Engineer: The target is a transcriptional regulator: MKELTKAEEQIMQVLWELKQAFVKDVIEQLPDPKPATTTVSTIIRILEGKGFVNHEAFGTTHRYFPIINIDDYKGFAAGKLLNNYFGNSVEKMFSFFLKQEKVDLKEADEILKLIENLKKDQK

The starting minibinder is: MSFVFRDLREIFRRFVRALVRIVGAKGRLSGAEQLRLGRIAFEELVREVREYLPDVSEEEVLDAAIELVRAHARRKAQ

Co-folded model of the target and the binder:
Amino acid sequence: MKELTKAEEQIMQVLWELKQAFVKDVIEQLPDPKPATTTVSTIIRILEGKGFVNHEAFGTTHRYFPIINIDDYKGFAAGKLLNNYFGNSVEKMFSFFLKQEKVDLKEADEILKLIENLKKDQK
Amino acid sequence: MSFVFRDLREIFRRFVRALVRIVGAKGRLSGAEQLRLGRIAFEELVREVREYLPDVSEEEVLDAAIELVRAHARRKAQ
Repeated sequence: MKELTKAEEQIMQVLWELKQAFVKDVIEQLPDPKPATTTVSTIIRILEGKGFVNHEAFGTTHRYFPIINIDDYKGFAAGKLLNNYFGNSVEKMFSFFLKQEKVDLKEADEILKLIENLKKDQK
Repeated sequence: MSFVFRDLREIFRRFVRALVRIVGAKGRLSGAEQLRLGRIAFEELVREVREYLPDVSEEEVLDAAIELVRAHARRKAQ
């Protein structure tokens, strides 16, 4: 499975939601300002080349549909993130998220006690 | 940034915020009630993380949460 750019992911999210769509339908679901039709068509052709999308002919137009489901992509993308940047460590990934967020842990000792009790309460 | 990265980040943030609310309510909630609410929040965290990482263990998620809070607490103390 090939990696997607942010723009390619955005269009795939629309296709996964719509299940099948003409380019016009995809454009309608994108946030304003809407991209040009040719921009969206070009990205969909790239997605076809990457094996994410196929089409069905309807006269002179095409109706597009995903051939890779969103759950398989989520697993692939999360696995690449973990492997490439965090050494397959969920702990390192979680720690990185905190460094980029200003989370105020006002009662850190009480939170630690609660989490440790959750761990003890497991089988 | 990828929506997968953003989703995972937001999932962890929601869990931490839920725990902050639970411990902040200690004057109104018993320890048993706090544990019950913490269990609910943790089960939701595991369910959401497993949408992306289906093989993650509950122990891995709990250990990550402990280290996150410890690291954050040390930075606040400095």

Analyst: Every structure and binding effect we discuss is computed, not measured.

Engineer: Are the binder edits S2K, F3L and D63L likely to reinforce the interaction?

Analyst: No, they are predicted to undermine it badly. Binder F3 lies against target E9, Q13, W16, Y73 and K74, whereas leucine reaches only I70 and K74. Binder K2 hydrogen-bonds to target E9 through the backbone, and L63 gives up the salt bridge to target K119. Losing the broad aromatic contact plausibly hurts, but the edits are not separated.

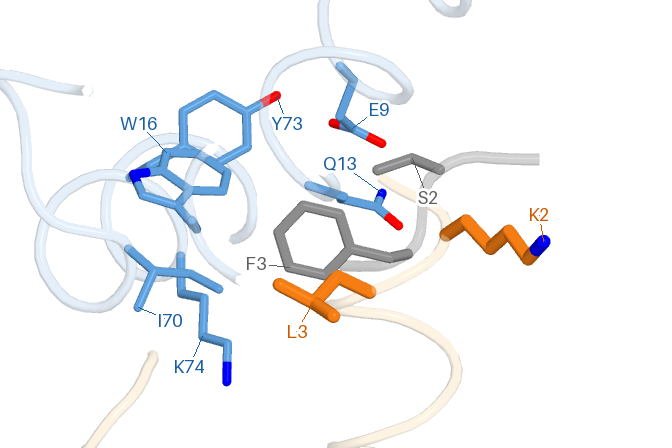
F3L and S2K near target E9, W16 and K74, with old side chains gray, new ones orange and target residues blue. The close-ups each come from a single predicted structure, whose polar contacts are dashed; the text follows the consensus of the predictions, so the two can differ.

Engineer: Is the D63E variant a stronger binder?

Analyst: No, it is predicted to be weaker. The salt bridge from helix 3 to target K119 survives, but binder L62 loses target L118, among other shifts. The longer side chain may fit less comfortably despite carrying the same charge.

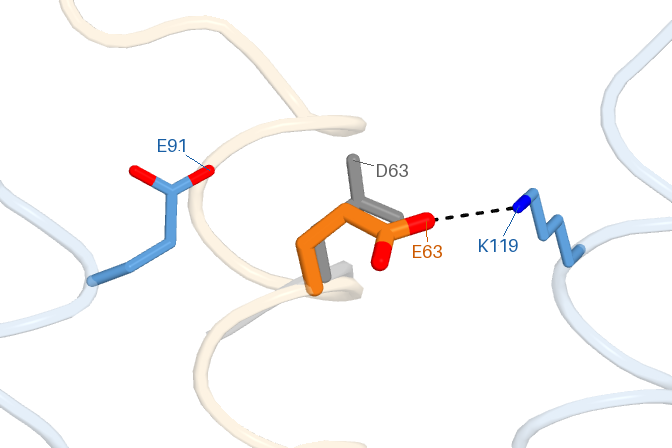
D63E beside target E91 and K119.

Engineer: Would swapping the baseline for the L19E, L62F and R75Q variant improve our hit?

Analyst: No, it is a predicted setback. In helix 1, binder L19 touches target I111 and I115, while glutamate keeps only I111. Binder F62 adds target I115 and Q122, and position 75 stays peripheral. A charge beside hydrophobic residues may cost more than the ring gains.

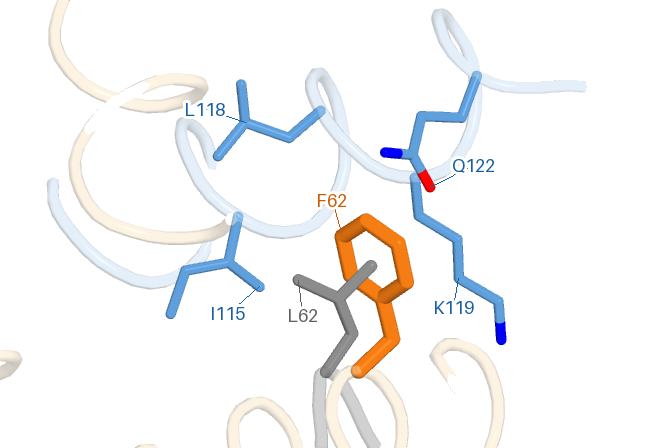
L62F among target I115, L118, K119 and Q122.

Engineer: What is your verdict on R6L, L8V and R70Q?

Analyst: Very unfavourable; predicted binding drops sharply. Binder position 6 loses a glancing contact with target Q13, and position 8 trades target M93 for F94 while keeping F97. Binder Q70 still meets target L112 but lacks the salt bridge to E116. Either the shorter hydrophobic side chain or the missing charge could matter.

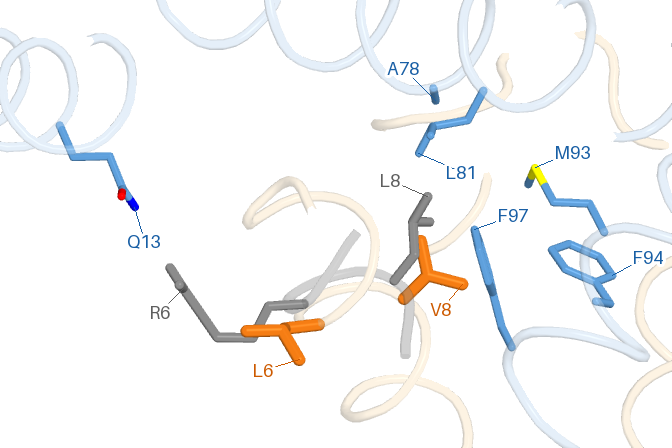
L8V and R6L with target Q13, M93, F94 and F97.

Engineer: Are M1E, E58R and V61I likely to reinforce the interaction?

Analyst: Yes, greatly, by prediction, and this design becomes the baseline. In helix 3, binder I61 reaches target F94, where valine has no steady contact. Binder R58 keeps the hydrogen bond to target Q122, and E1 only grazes target K6 and E9. Extra hydrophobic contact with the F94 ring is a plausible contributor, though the gain belongs to the edits together.

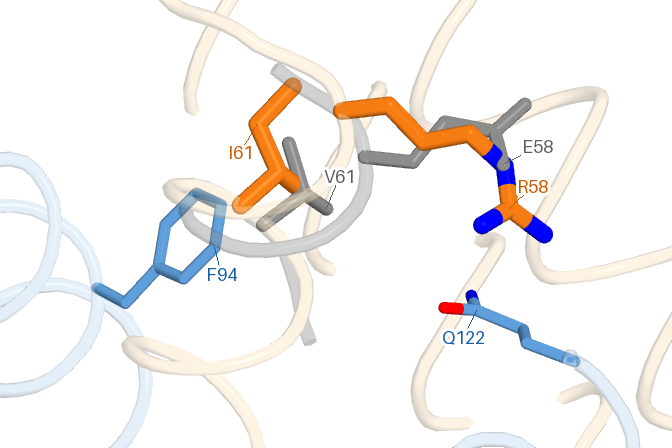
E58R and V61I with target F94 and Q122.

Engineer: Is the variant with L8Y, R58Y and A65G a stronger binder?

Analyst: No, it is modelled as much weaker. Binder Y8 adds target A78, L81 and M93 to its F97 contact, but Y58 loses the hydrogen bond to target Q122. Binder position 65 has little contact either way, though glycine may destabilize helix 3. A wider footprint at one position does not guarantee a better design.

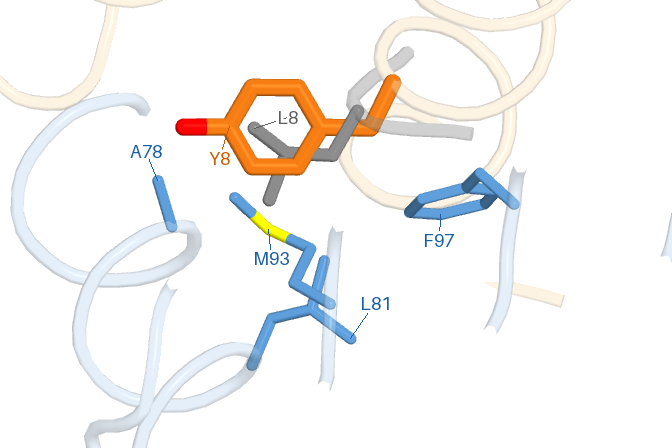
L8Y among target A78, L81, M93 and F97.

Engineer: Would moving to F12V improve our hit?

Analyst: No, it is predicted to be a lateral change. This helix 1 position keeps target F94 and F97 and loses L98, which binder V16 picks up. That neighbour may compensate for the missing ring.

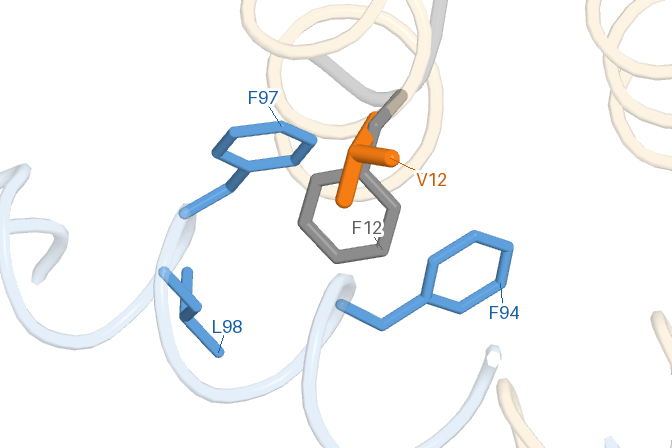
F12V facing target F94, F97 and L98.

Engineer: How do you judge L8H, E60P and R70I?

Analyst: Strongly unfavourable; computed binding falls a long way. Binder H8 still meets target F97, but is more polar than leucine. Binder P60 gains target E91 and F94, although proline can strain a helix. Binder I70 loses both target L112 and the E116 salt bridge. Any of these could contribute.

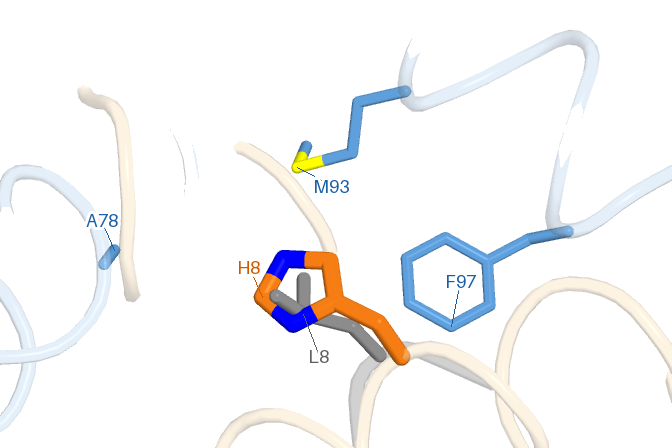
L8H near target A78, M93 and F97.

Engineer: Is L53F likely to reinforce the interaction?

Analyst: No, it is expected to undermine it. This binder loop residue keeps target A78 and L82 and adds M93, but binder L45 loses target F94 and binder F42 shifts from target L118 to Q122. The rigid ring may nudge helix 2 out of position.

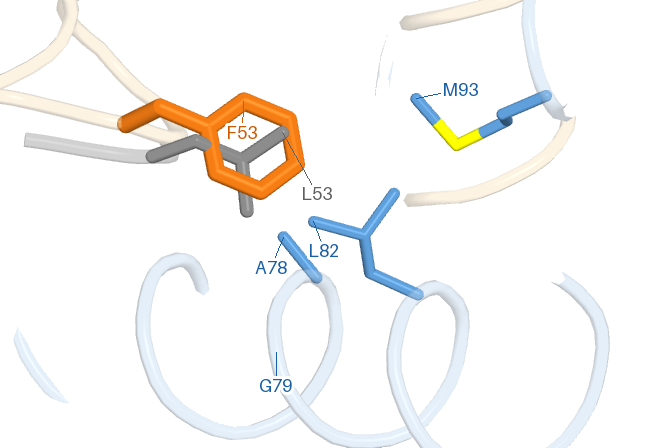
L53F beside target A78, G79, L82 and M93.

Engineer: Do R9L, A32E and I61V make a stronger binder?

Analyst: No, a far weaker one in the prediction. Binder position 9 retains target F97, and position 32 has no steady contact before or after. Back as valine, position 61 only brushes target F94. That fits a useful role for isoleucine, without isolating it.

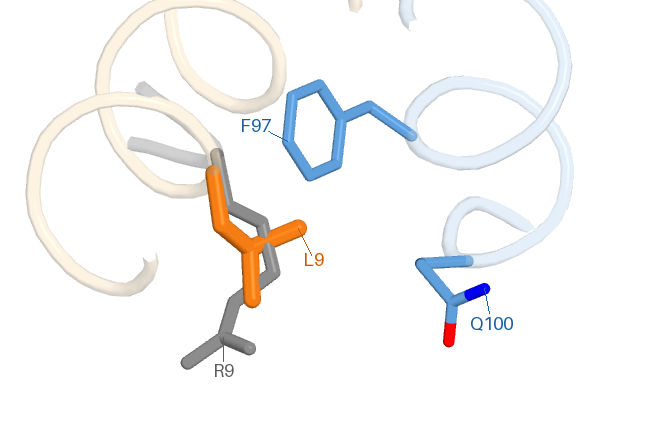
R9L near target F97 and Q100.

Engineer: Would replacing the baseline with the R58V variant be an improvement?

Analyst: No, a predicted setback. Valine still touches target Q122, but its side chain cannot form arginine's hydrogen bond. Contacts with target F86, L98 and L118 also slip elsewhere. This spot in helix 3 seems to prefer a long, polar side chain.

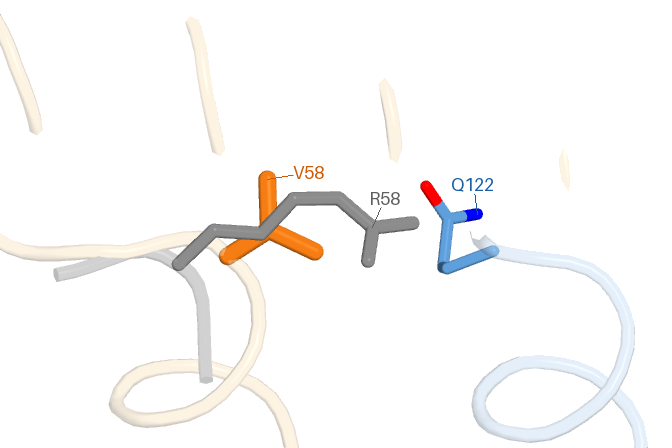
R58V next to target Q122.

Engineer: What verdict would you give L68A?

Analyst: Favourable; predicted binding goes up, and the edit joins the baseline. Alanine keeps target F94 and S95 while releasing L98. Meanwhile binder V16 gains target L98, F15 gains target I115 and V49 gains target F94, though binder L45 and H72 each lose some contact. Less bulk on helix 3 may let the other helices settle against the target.

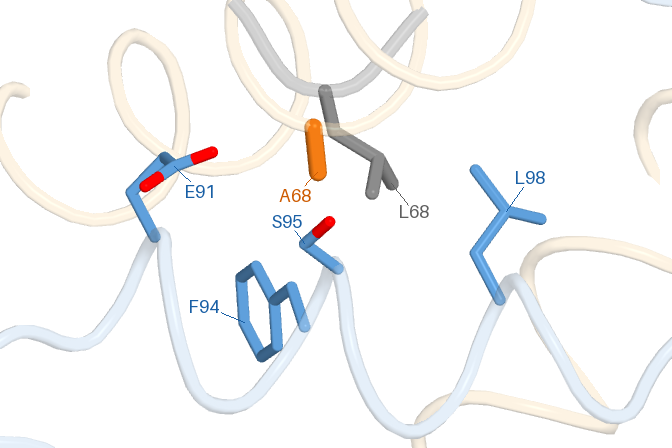
L68A among target E91, F94, S95 and L98.

Engineer: Are E60R, D63T and K76R likely to reinforce the interaction?

Analyst: No, they are predicted to leave it as is, so the baseline stays. Binder position 60 remains marginal, and position 76 keeps target L105. Binder T63 loses the salt bridge to target K119, which suggests that this pair is dispensable, at least alongside these edits.

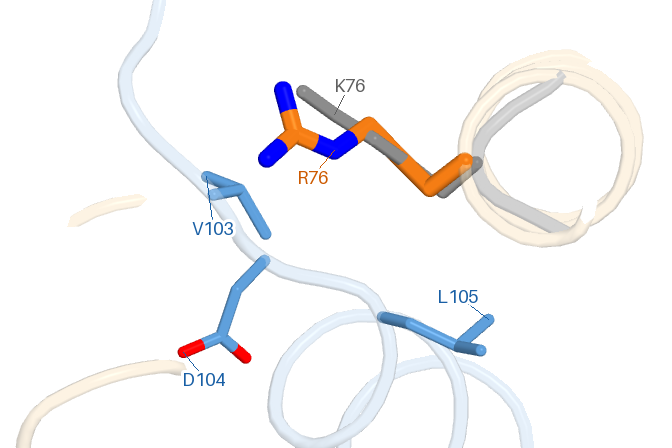
K76R near target V103, D104 and L105.

Engineer: Is the V23S, Q34M and L53M design a stronger binder?

Analyst: No, it is expected to bind about as well. Binder S23 loosens its hold on target E110 and I111, while position 34 still only skims target L114. Binder M53 keeps target A78 and L82 and adds M93, just as phenylalanine does. Flexible methionine may be easier to accommodate, though the other edits could mask its effect.

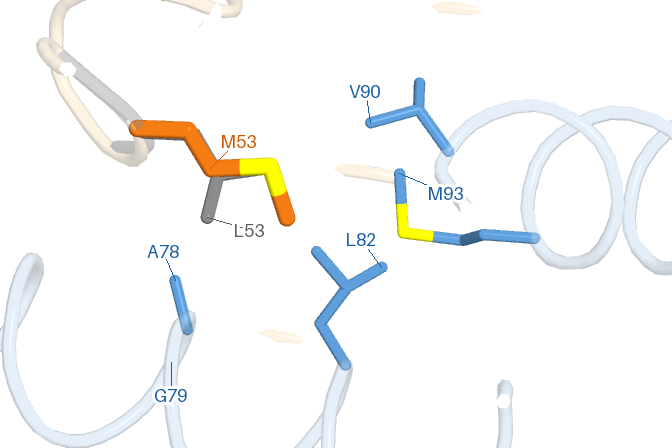
L53M with target A78, L82, V90 and M93.

Engineer: Would adopting F5Y improve our hit?

Analyst: No, the modelled change is lateral. In helix 1, tyrosine keeps target L81 and F97 but loses F86 and F96. Those lost aromatic contacts appear to contribute little.

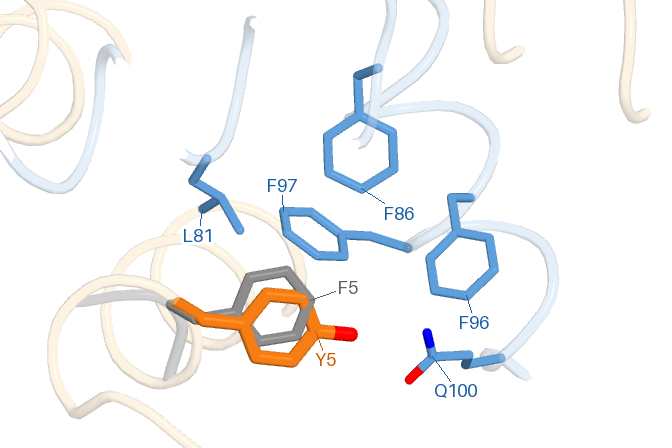
F5Y among target L81, F86, F96 and F97.

Engineer: And your verdict on R6Y?

Analyst: Neutral; predicted binding is flat. Binder R6 hardly reaches target Q13, and tyrosine finds no lasting partner. This helix 1 position probably sits too far out for a ring to help.

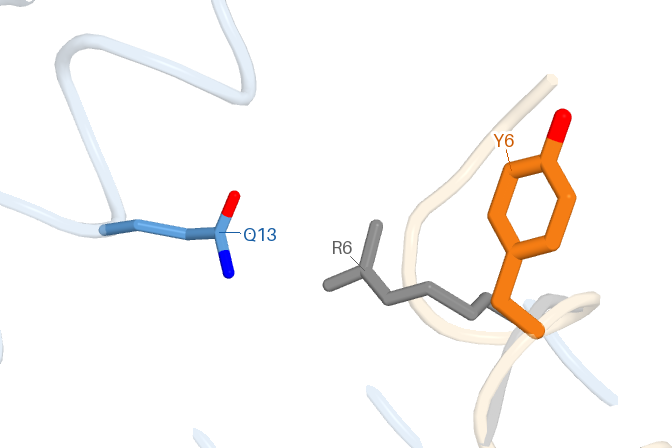
R6Y with target Q13.

Engineer: Is the interaction likely to be reinforced by F3Y?

Analyst: No, the prediction has it undermined. At the start of helix 1, tyrosine retains the backbone hydrogen bond to target E9 and contact with Q13, but loses W16, I70, Y73 and K74. Binder S2 also loses its hydrogen bond to target E9. The added hydroxyl seems poorly suited to this partly aromatic site, through either size or polarity.

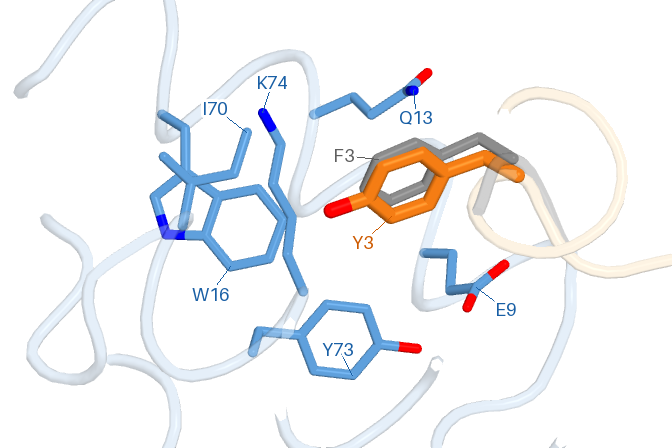
F3Y with target E9, Q13, W16, I70, Y73 and K74.

Engineer: Does combining F5Y, K26H and E60R give a stronger binder?

Analyst: No, computed binding is about the same. Binder Y5 again holds target L81 and F97 without F86 and F96. Binder positions 26 and 60 lose only faint contacts with target E110 and V90, respectively, so there is probably little at stake.

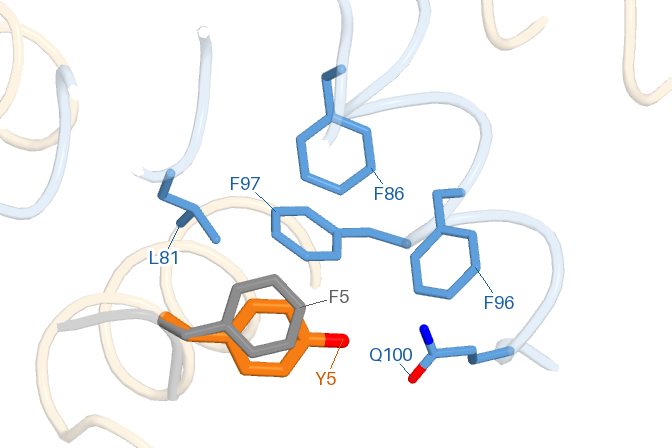
F5Y beside target L81, F86, F96, F97 and Q100.

Engineer: Would swapping the baseline for the F12A variant improve our hit?

Analyst: No, it is a predicted sideways move. Even alanine keeps target F94 and F97, though it loses L98. Binder R13 and H72 gain hydrogen bonds to the target backbone at F97 and L98, respectively. Together with the valine design, this suggests that position 12 does not need a ring.

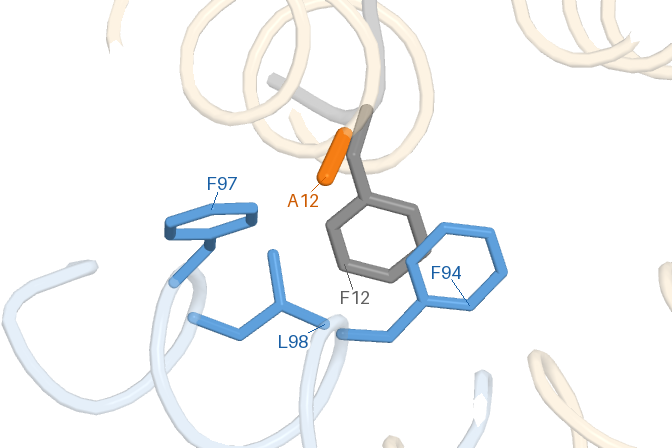
F12A opposite target F94, F97 and L98.

Engineer: Which design is best overall?

Analyst: The one carrying M1E, E58R, V61I and L68A. It is predicted to bind far better than the start, with a confidently modelled interface. Its sequence is: ESFVFRDLREIFRRFVRALVRIVGAKGRLSGAEQLRLGRIAFEELVREVREYLPDVSREEILDAAIEAVRAHARRKAQ

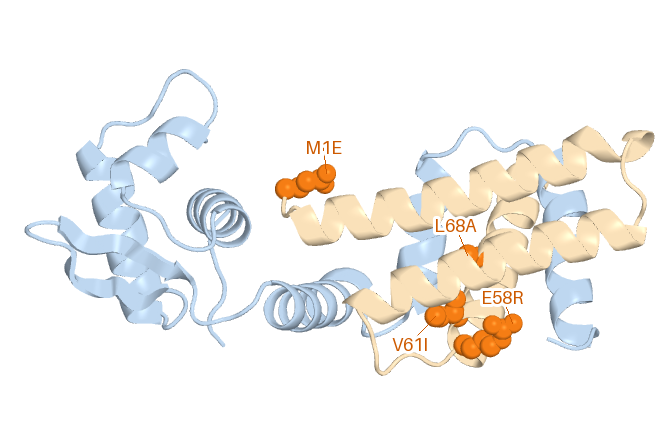
The final complex, with the target pale blue, the binder pale orange and side chains that differ from the start as orange spheres.

Engineer: What does this target want from a binder?

Analyst: The predictions favor well-fitted hydrophobic side chains along its helices. On helix 1, that means phenylalanine at binder position 3, against target W16, I70 and Y73. Around target F94, they favor a small alanine at 68 and isoleucine at 61, although the isoleucine is never tested alone. In the loop, leucine at 53 suits target A78 and L82. Binder L8 against target F97 and L19 against target I111 and I115 also look worth keeping, on evidence from combined edits only.

Among polar contacts, they favor arginine over valine at binder position 58, facing target Q122, and aspartate over glutamate at 63, facing target K119. The salt bridge from binder R70 to target E116 may matter too, again judging only from combined edits. Binder position 5 tolerates tyrosine and position 12 tolerates smaller hydrophobic residues, while edits at the fringe, such as R6Y, offer little.

The predictions argue against tyrosine at 3 and phenylalanine at 53 and, less certainly, against a charge at 19 or glycine and proline in helix 3. Across these designs, fit appears to count for more than added bulk.